Target, shikimate kinase: MQSPDGLPKNIVLIGLMGCGKTTIGRKLQGMLGYPMVDTDQLIEEKAGMTIPEIFARRGEQSFRELESAVLNELSAPNAPRRIIATGGGIIGRKHNRRLLSSLGYVVWLQAPVDVILQRTARNRDRPLLQTDNPREKIEKLLIERSPLYHQIADLELETAGLETEEIACGILESARYHFAAKP

Starting design, a 67-residue minibinder: MSELVRDALEEIRRLAEAGDIAGLERMVDILRERIKTSDDPREKAQFIGAKGAAEENIREIERRRAQ

In silico complex, binder last:
């Protein structure tokens, strides 16, 4: 999936909640002029309710079906270029992993567990973190999901100690080498 | 482009032409450390780019060997 300017059609940000996908996505949007979308926001718009309400009224399986539906829509022919920030669990289904890989350049953003915990501590919109021990839950999610993120990532990036601009510029440098190195 | 970045990219190209996955993995480790220690934001971004290039070459070599 290559554009005429040697940049990807889409840049897709994956990783656990609190790893910086929205912040980095906004920076990339400012640098590239690509509109930014968030798959969790698209799911809420499609369902007409919040993610906690979807879980409570329709269950987790329904939420995962909505994730797939949103990805199918983003994959439509003639879709415009996007910065796509994704929900942390969107990589669970094999079908979703195939769609994510075909959408564009996939970046796995990684942050330390303490940083994720701090960033998510006051957010009630994350049903999977509504537990007595959110650190343990984050660690468990990381163990379960890291192999899946690794499977589809074009770039894996530890963000600790890096500024937002450094991360965004680095993503673009890596994408440029990725597309320039194609025989 | 700093000399360190240029040297890394040349070494990555050499290792990739040789099919040397272990060498490329060592370059990834070196670049991960240089990203953390660089004082120059532009150089950091360039090291990130070089690390991505090394990782892509590893995946490409693995794909060819699996065929």
């Amino acid at each position: 999936m290559q554009s005429p300017d040697g940049l990807p059609k889409n840049i897709v940000l994956i990783g656990l909640m609190g790893c910086g996908k929205t912040t980095i996505g906004r920076k990339l949007q400012g640098m590239l002029g690509y509109p930014m979308v968030d798959t969790d926001q698209l799911i809420e718009e499609k369902a007409g309710m919040t993610i906690p309400e979807i879980f409570a009224r329709r269950g987790e399986q329904s939420f995962r079906e909505l994730e797939s539906a949103v990805l199918n829509e983003l994959s439509a022919p003639n879709a415009p270029r996007r910065i796509i920030a994704t929900g942390g669990g969107i990589i669970g289904r094999k079908h979703n992993r195939r769609l994510l890989s075909s959408l564009g350049y996939v970046v796995w953003l990684q942050a330390p567990v303490d940083v994720i915990l701090q960033r998510t501590a006051r957010n009630r919109d994350r049903p999977l973190l509504q537990t007595d021990n959110p650190r343990e839950k984050i660690e468990k999610l990381l163990i379960e999901r890291s192999p899946l993120y690794h499977q589809i990532a074009d770039l894996e990036l530890e963000t600790a100690g890096l500024e937002t601009e450094e991360i965004a510029c680095g993503i673009l440098e890596s994408a440029r080498y990725h597309f320039a190195a194609k025989p | 482009m700093s000399e360190l970045v240029r040297d890394a990219l040349e070494e990555i190209r050499r290792l990739a032409e040789a099919g040397d996955i272990a060498g490329l993995e060592r370059m990834v480790d070196i670049l991960r450390e240089r990203i953390k220690t660089s004082d120059d934001p532009r150089e950091k971004a360039q090291f990130i780019g070089a690390k991505g290039a090394a990782e892509e070459n590893i995946r490409e070599i693995e794909r060819r060997r699996a065929q």

The site spans a target strand, L155 to L157, and nearby loops and helices, including the helix carrying E166, C169, G170, Y177 and H178. The binder meets it mainly with helix 3. Every residue numbered above 100 below is the target's, and all others are the binder's.

Nothing here is measured: both the structures and the effects of mutations are computed predictions.

## Trial 1: position 55

Problem: What does E55→Q, in helix 3, do to the starting design?

Solution: It is predicted to be neutral. E55 only grazes the target strand, whereas glutamine rests against E156 and hydrogen-bonds to its backbone. Meanwhile, K44 loses its packing against E166. The exchange brings no net gain, and the starting design remains the running best.

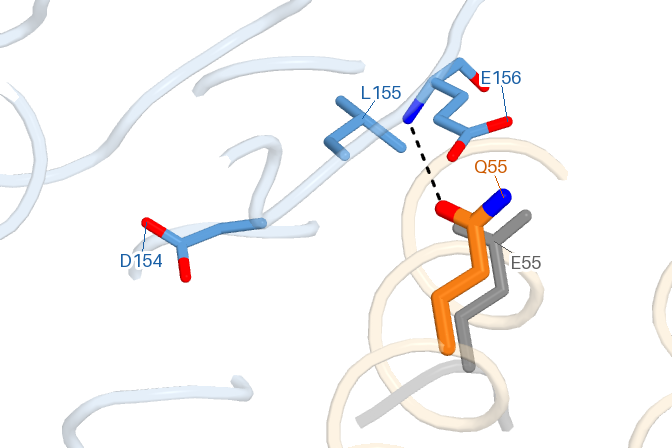
E55→Q beside target D154, L155 and E156, with the old side chain gray, the new one orange and target residues blue. In every panel, a dashed line is a polar contact in that particular model; the text goes by what most predictions agree on, which may be fewer bonds.

## Trial 2: positions 9 and 42

Problem: How do L9→M in helix 1 and R42→I in helix 3 fare?

Solution: Computed binding holds about level. Methionine lies against target Y177 as leucine does, and neither residue at 42 makes a lasting target contact. Neither mutation is kept.

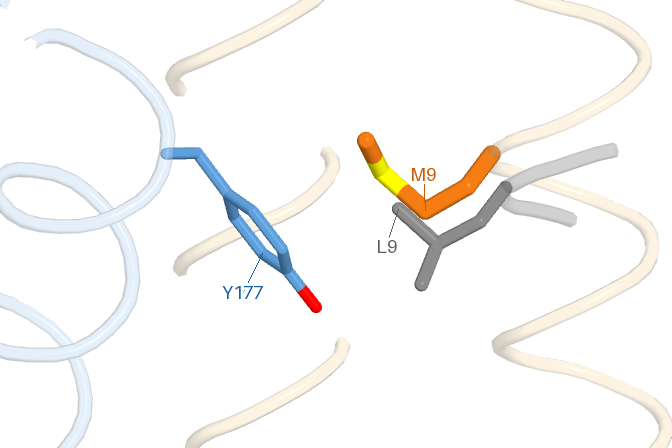
L9→M beside target Y177.

## Trial 3: position 41

Problem: What follows from P41→S, early in helix 3?

Solution: Computed binding goes up. Proline simply sits against target E166. Serine keeps that contact and adds a hydrogen bond, which probably explains the gain, since a hydroxyl is a good donor to a carboxylate. S41 joins the running best.

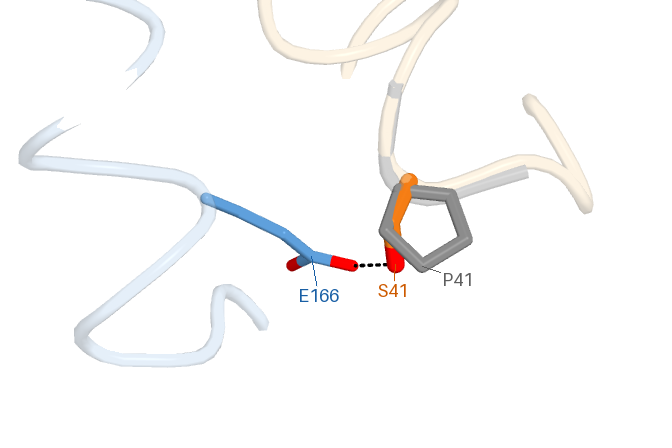
P41→S beside target E166.

## Trial 4: positions 51 and 59

Problem: What happens with K51→L and R59→K, further along helix 3?

Solution: The pair comes out ahead in the prediction. Position 51 trades a hydrogen bond to the target's E156 backbone for nonpolar contact with L155. R59 bonds to the backbone of A153 and D154; lysine bonds to that of H150 and A153, leans on H150 and forms a salt bridge with E156. E55 also settles against E156, and E56 gains a hydrogen bond to Y105. Either mutation could be responsible, and both are carried forward.

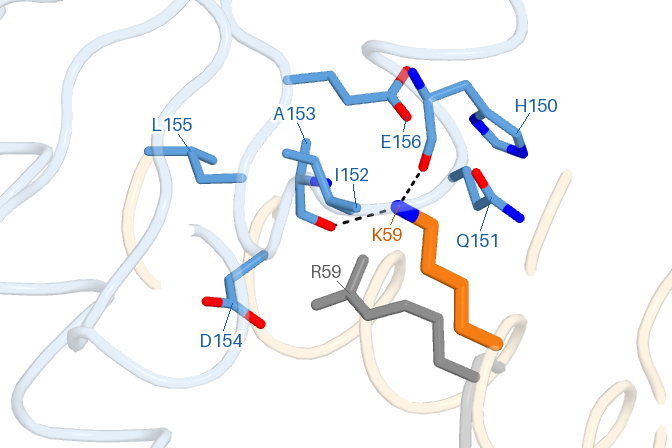
R59→K beside target residues H150 to E156.

## Trial 5: positions 44 and 46

Problem: How does helix 3 respond to K44→Y with Q46→N?

Solution: The combination is predicted to be severely damaging and is dropped. Tyrosine still touches target L162 and E166 but cannot replace lysine's salt bridge to E166. The S41 hydrogen bond goes too, as does the packing of I48 and L51 against L155. Since either residue at 46 hardly reaches the target, the lost charge is the likelier cause.

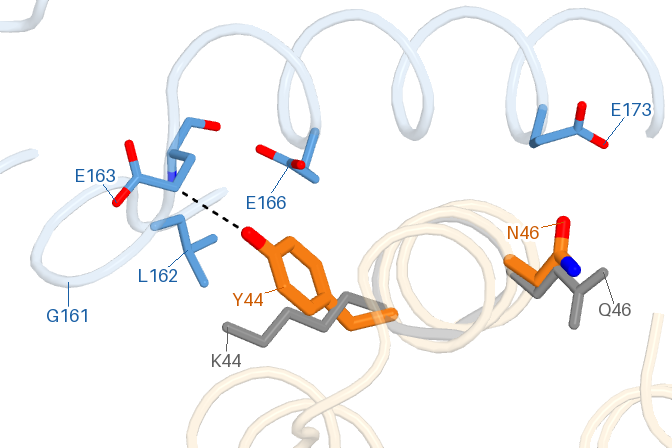
K44→Y and Q46→N near target L162, E166 and E173.

## Trial 6: position 52

Problem: What does one added methyl group, G52→A, do in helix 3?

Solution: Computed binding goes down sharply. Glycine skims target D154, L155 and S174. Alanine presses on L155 and S174, but L51 loses L155 and E56 loses its bond to Y105. The helix seems to lie so close here that even a methyl displaces neighboring contacts. G52 stays.

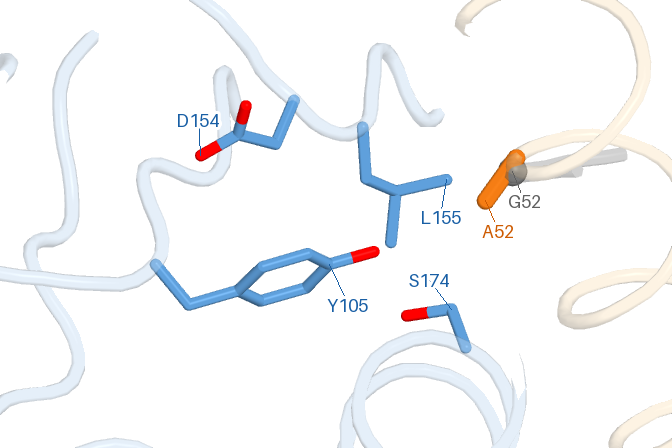
G52→A among target Y105, D154, L155 and S174.

## Trial 7: positions 48 and 56

Problem: What is the effect of I48→A with E56→M, both in helix 3?

Solution: The variant is far inferior by the score and is set aside. Isoleucine spans target L155, L157 and G170, while alanine reaches only G170. Methionine stays against H178 but lacks glutamate's hydrogen bonds to H178 and Y105, and the K59 salt bridge disappears. Both nonpolar and polar losses may contribute.

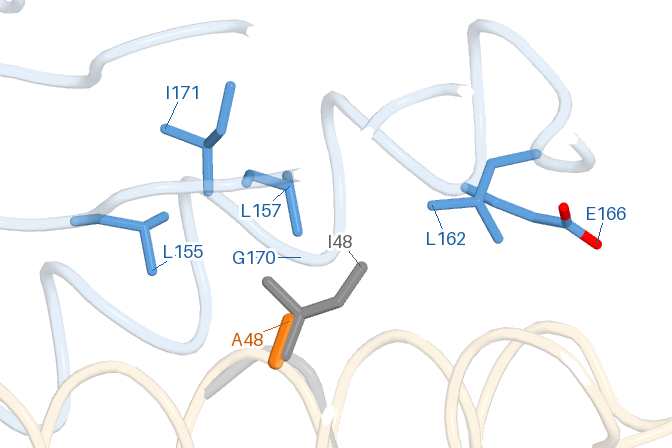
I48→A facing target L155, L157 and G170.

## Trial 8: positions 55 and 59

Problem: What if E55→S accompanies K59→R, which restores the original arginine?

Solution: The pair is predicted to be tolerated, with no real gain. Serine gives up the contacts with target E156. Arginine bonds to the backbone of A153 and D154, without lysine's H150 contacts or salt bridge. The contacts do not explain why these losses cost so little. The running best is unchanged.

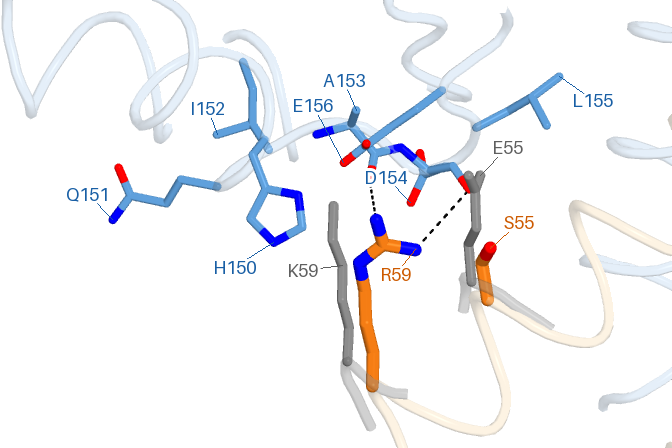
K59→R and E55→S along target residues H150 to E156.

## Trial 9: positions 44 and 45

Problem: How do the adjacent mutations K44→F and A45→V fare?

Solution: They are predicted to be strongly deleterious and are not kept. Valine touches target C169, as alanine does. Phenylalanine covers L162 and E166 without the salt bridge, while I48 loses L155 and E56 loses Y105. Both aromatic replacements of K44 accompany large drops, suggesting a need for its charge or slender shape, though neither is tested alone.

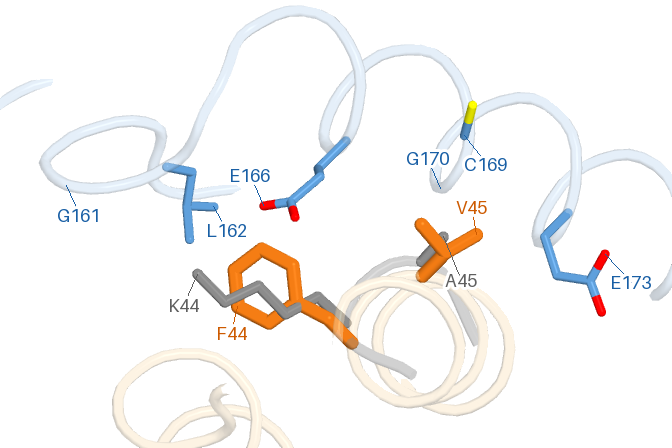
A45→V and K44→F near target L162, E166 and C169.

## Trial 10: positions 45 and 55

Problem: What comes of A45→R together with E55→G?

Solution: This design comes out behind in the prediction. Arginine retains contact with target C169 and adds a salt bridge to E165. However, glycine abandons E156, and the K59 salt bridge and E56 bond to Y105 vanish. Glycine may also loosen the helix, although arginine's bulk could share the blame. Both mutations are discarded.

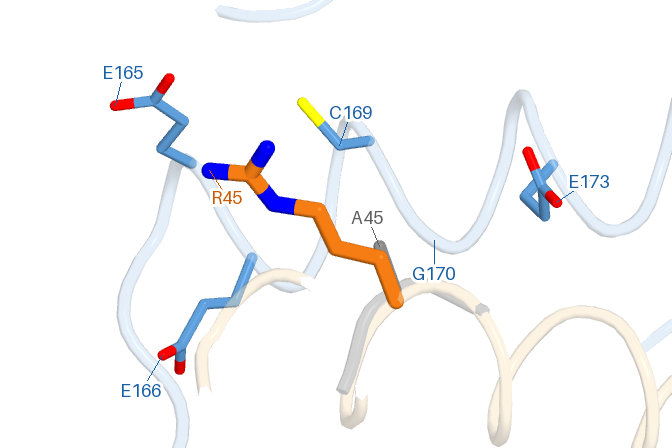
A45→R near target E165, E166 and C169.

## Trial 11: positions 51 and 55

Problem: What do two conservative mutations, L51→M and E55→D, produce?

Solution: Computed binding goes down, so neither is retained. Methionine only brushes target L155, where leucine sits firmly. The shorter aspartate loses glutamate's packing and backbone hydrogen bond at E156, yet remains near its negative charge. Either change could loosen the modelled hold on the strand.

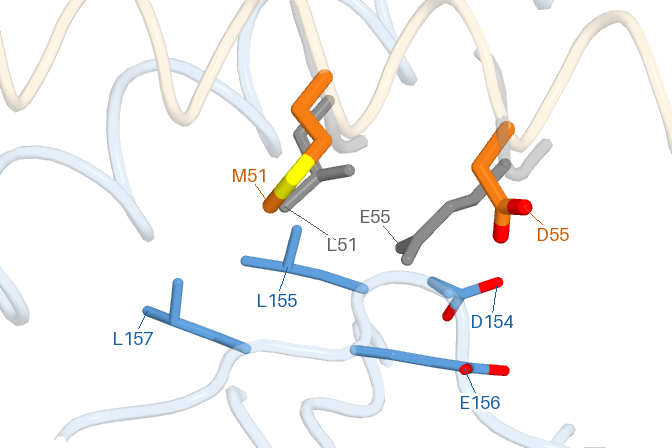
E55→D and L51→M beside target residues D154 to L157.

## Trial 12: positions 46 and 55

Problem: What happens when Q46→W and E55→F add aromatic rings?

Solution: The design is about even with the running best by the score. Tryptophan lies against target E173, which glutamine scarcely reaches. Phenylalanine covers L155 and E156 but forfeits the backbone hydrogen bond. E56 also loses Y105, and K59 its packing against H150, so gains and losses may cancel. Neither mutation is adopted.

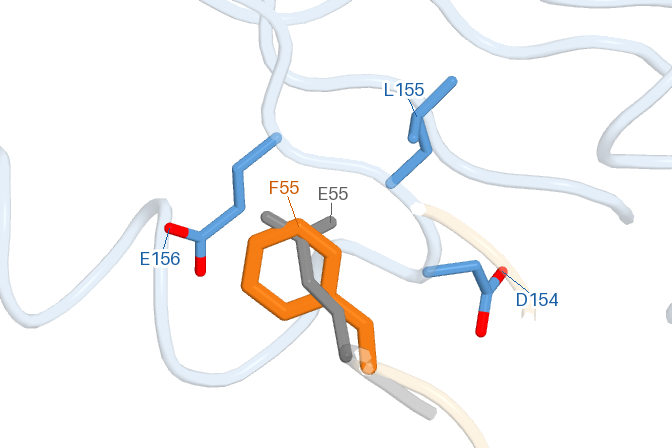
E55→F beside target D154, L155 and E156.

## Trial 13: positions 45 and 53

Problem: How does A45→V fare when paired with A53→Y, also in helix 3?

Solution: The pair is predicted to be beneficial and enters the running best. Valine touches target E166 as well as C169, and tyrosine reaches Y177, where A53 has no stable contact in the preceding design. E56 loses its Y105 bond but also its closeness to negatively charged D154. Broader packing along the target helix plausibly helps, though neither mutation is isolated. Valine's presence here also points to K44→F as the likelier liability in trial 9.

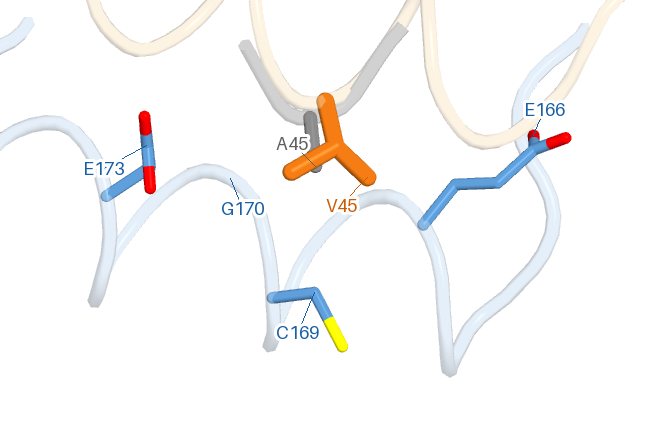
A45→V beside target E166, C169, G170 and E173.

## Trial 14: positions 1 and 52

Problem: What results from M1→S, at the binder's N-terminus, with G52→H?

Solution: The variant comes out far behind in the prediction and is rejected. Position 1 loses only a glancing touch on target Y177. Unlike glycine, histidine hydrogen-bonds to Y105, H178 and the D154 backbone, and lies against S174. Yet L51 loses L155, Y53 loses Y177, and R32 loses a salt bridge to E156. As with alanine, a side chain at 52 appears to gain contacts at the expense of the surrounding fit.

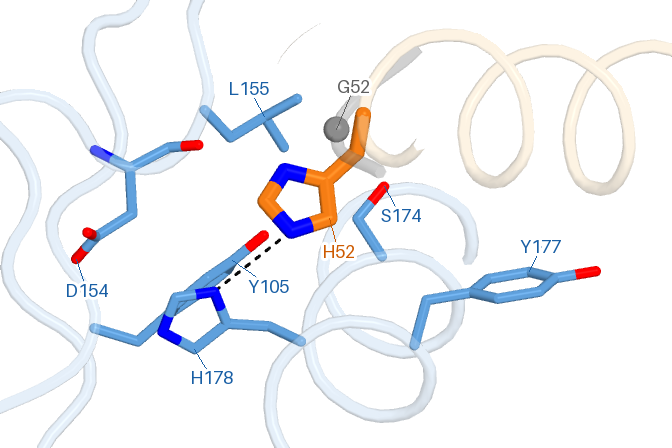
G52→H among target Y105, D154, S174 and H178.

## Trial 15: positions 32 and 55

Problem: What do R32→K in helix 2 and E55→Q do together?

Solution: They are predicted to be neutral. Lysine drops arginine's salt bridge with target E156. Glutamine preserves the packing and backbone bond at E156 while removing a like-charge pairing, which may offset that loss. The running best stands.

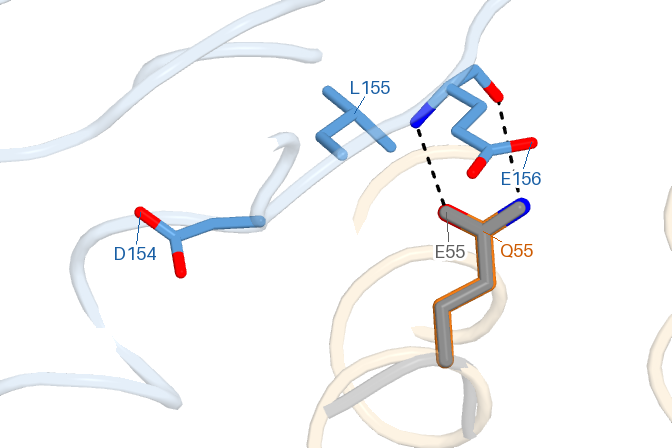
E55→Q beside target D154, L155 and E156.

## The resulting design

The overall best comes from trial 13: MSELVRDALEEIRRLAEAGDIAGLERMVDILRERIKTSDDSREKVQFIGALGYAEENIKEIERRRAQ

It carries P41→S, A45→V, K51→L, A53→Y and R59→K. It is far superior to the start by the score, and its interface is predicted with confidence.

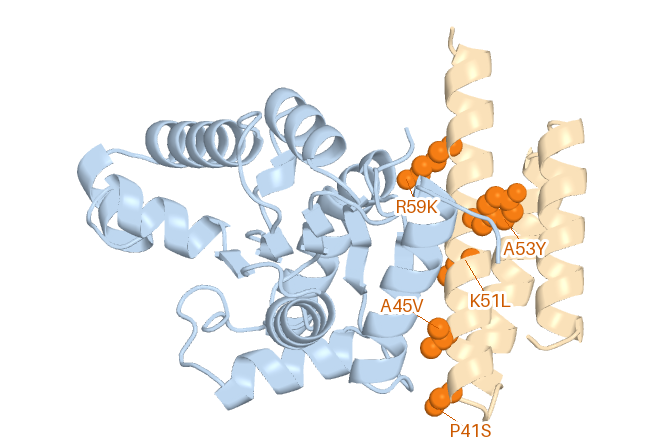
The final complex, with the target pale blue, the binder pale orange and side chains that differ from the start as orange spheres.

## What this target wants

The predictions favor a close-lying helix with a nonpolar center: I48 against target L155, L157 and G170, L51 against L155, and glycine at 52. Alongside, they favor the combination of a compact V45 on C169 and an aromatic Y53 on Y177.

Polar side chains flank this center. Target E166 is best served by a hydrogen-bond donor at 41 and lysine at 44. At the other end, E56 bonds to H178, and a long basic residue at 59 reaches the backbone around A153.

Position 55 is more permissive, although variants with glycine or aspartate there fall behind. Above all, the predictions argue against any side chain at 52 and, on evidence from paired mutations, against aromatic rings at 44 or shrinking I48 while removing the polar group at 56. Added contacts are not enough when they displace the existing fit.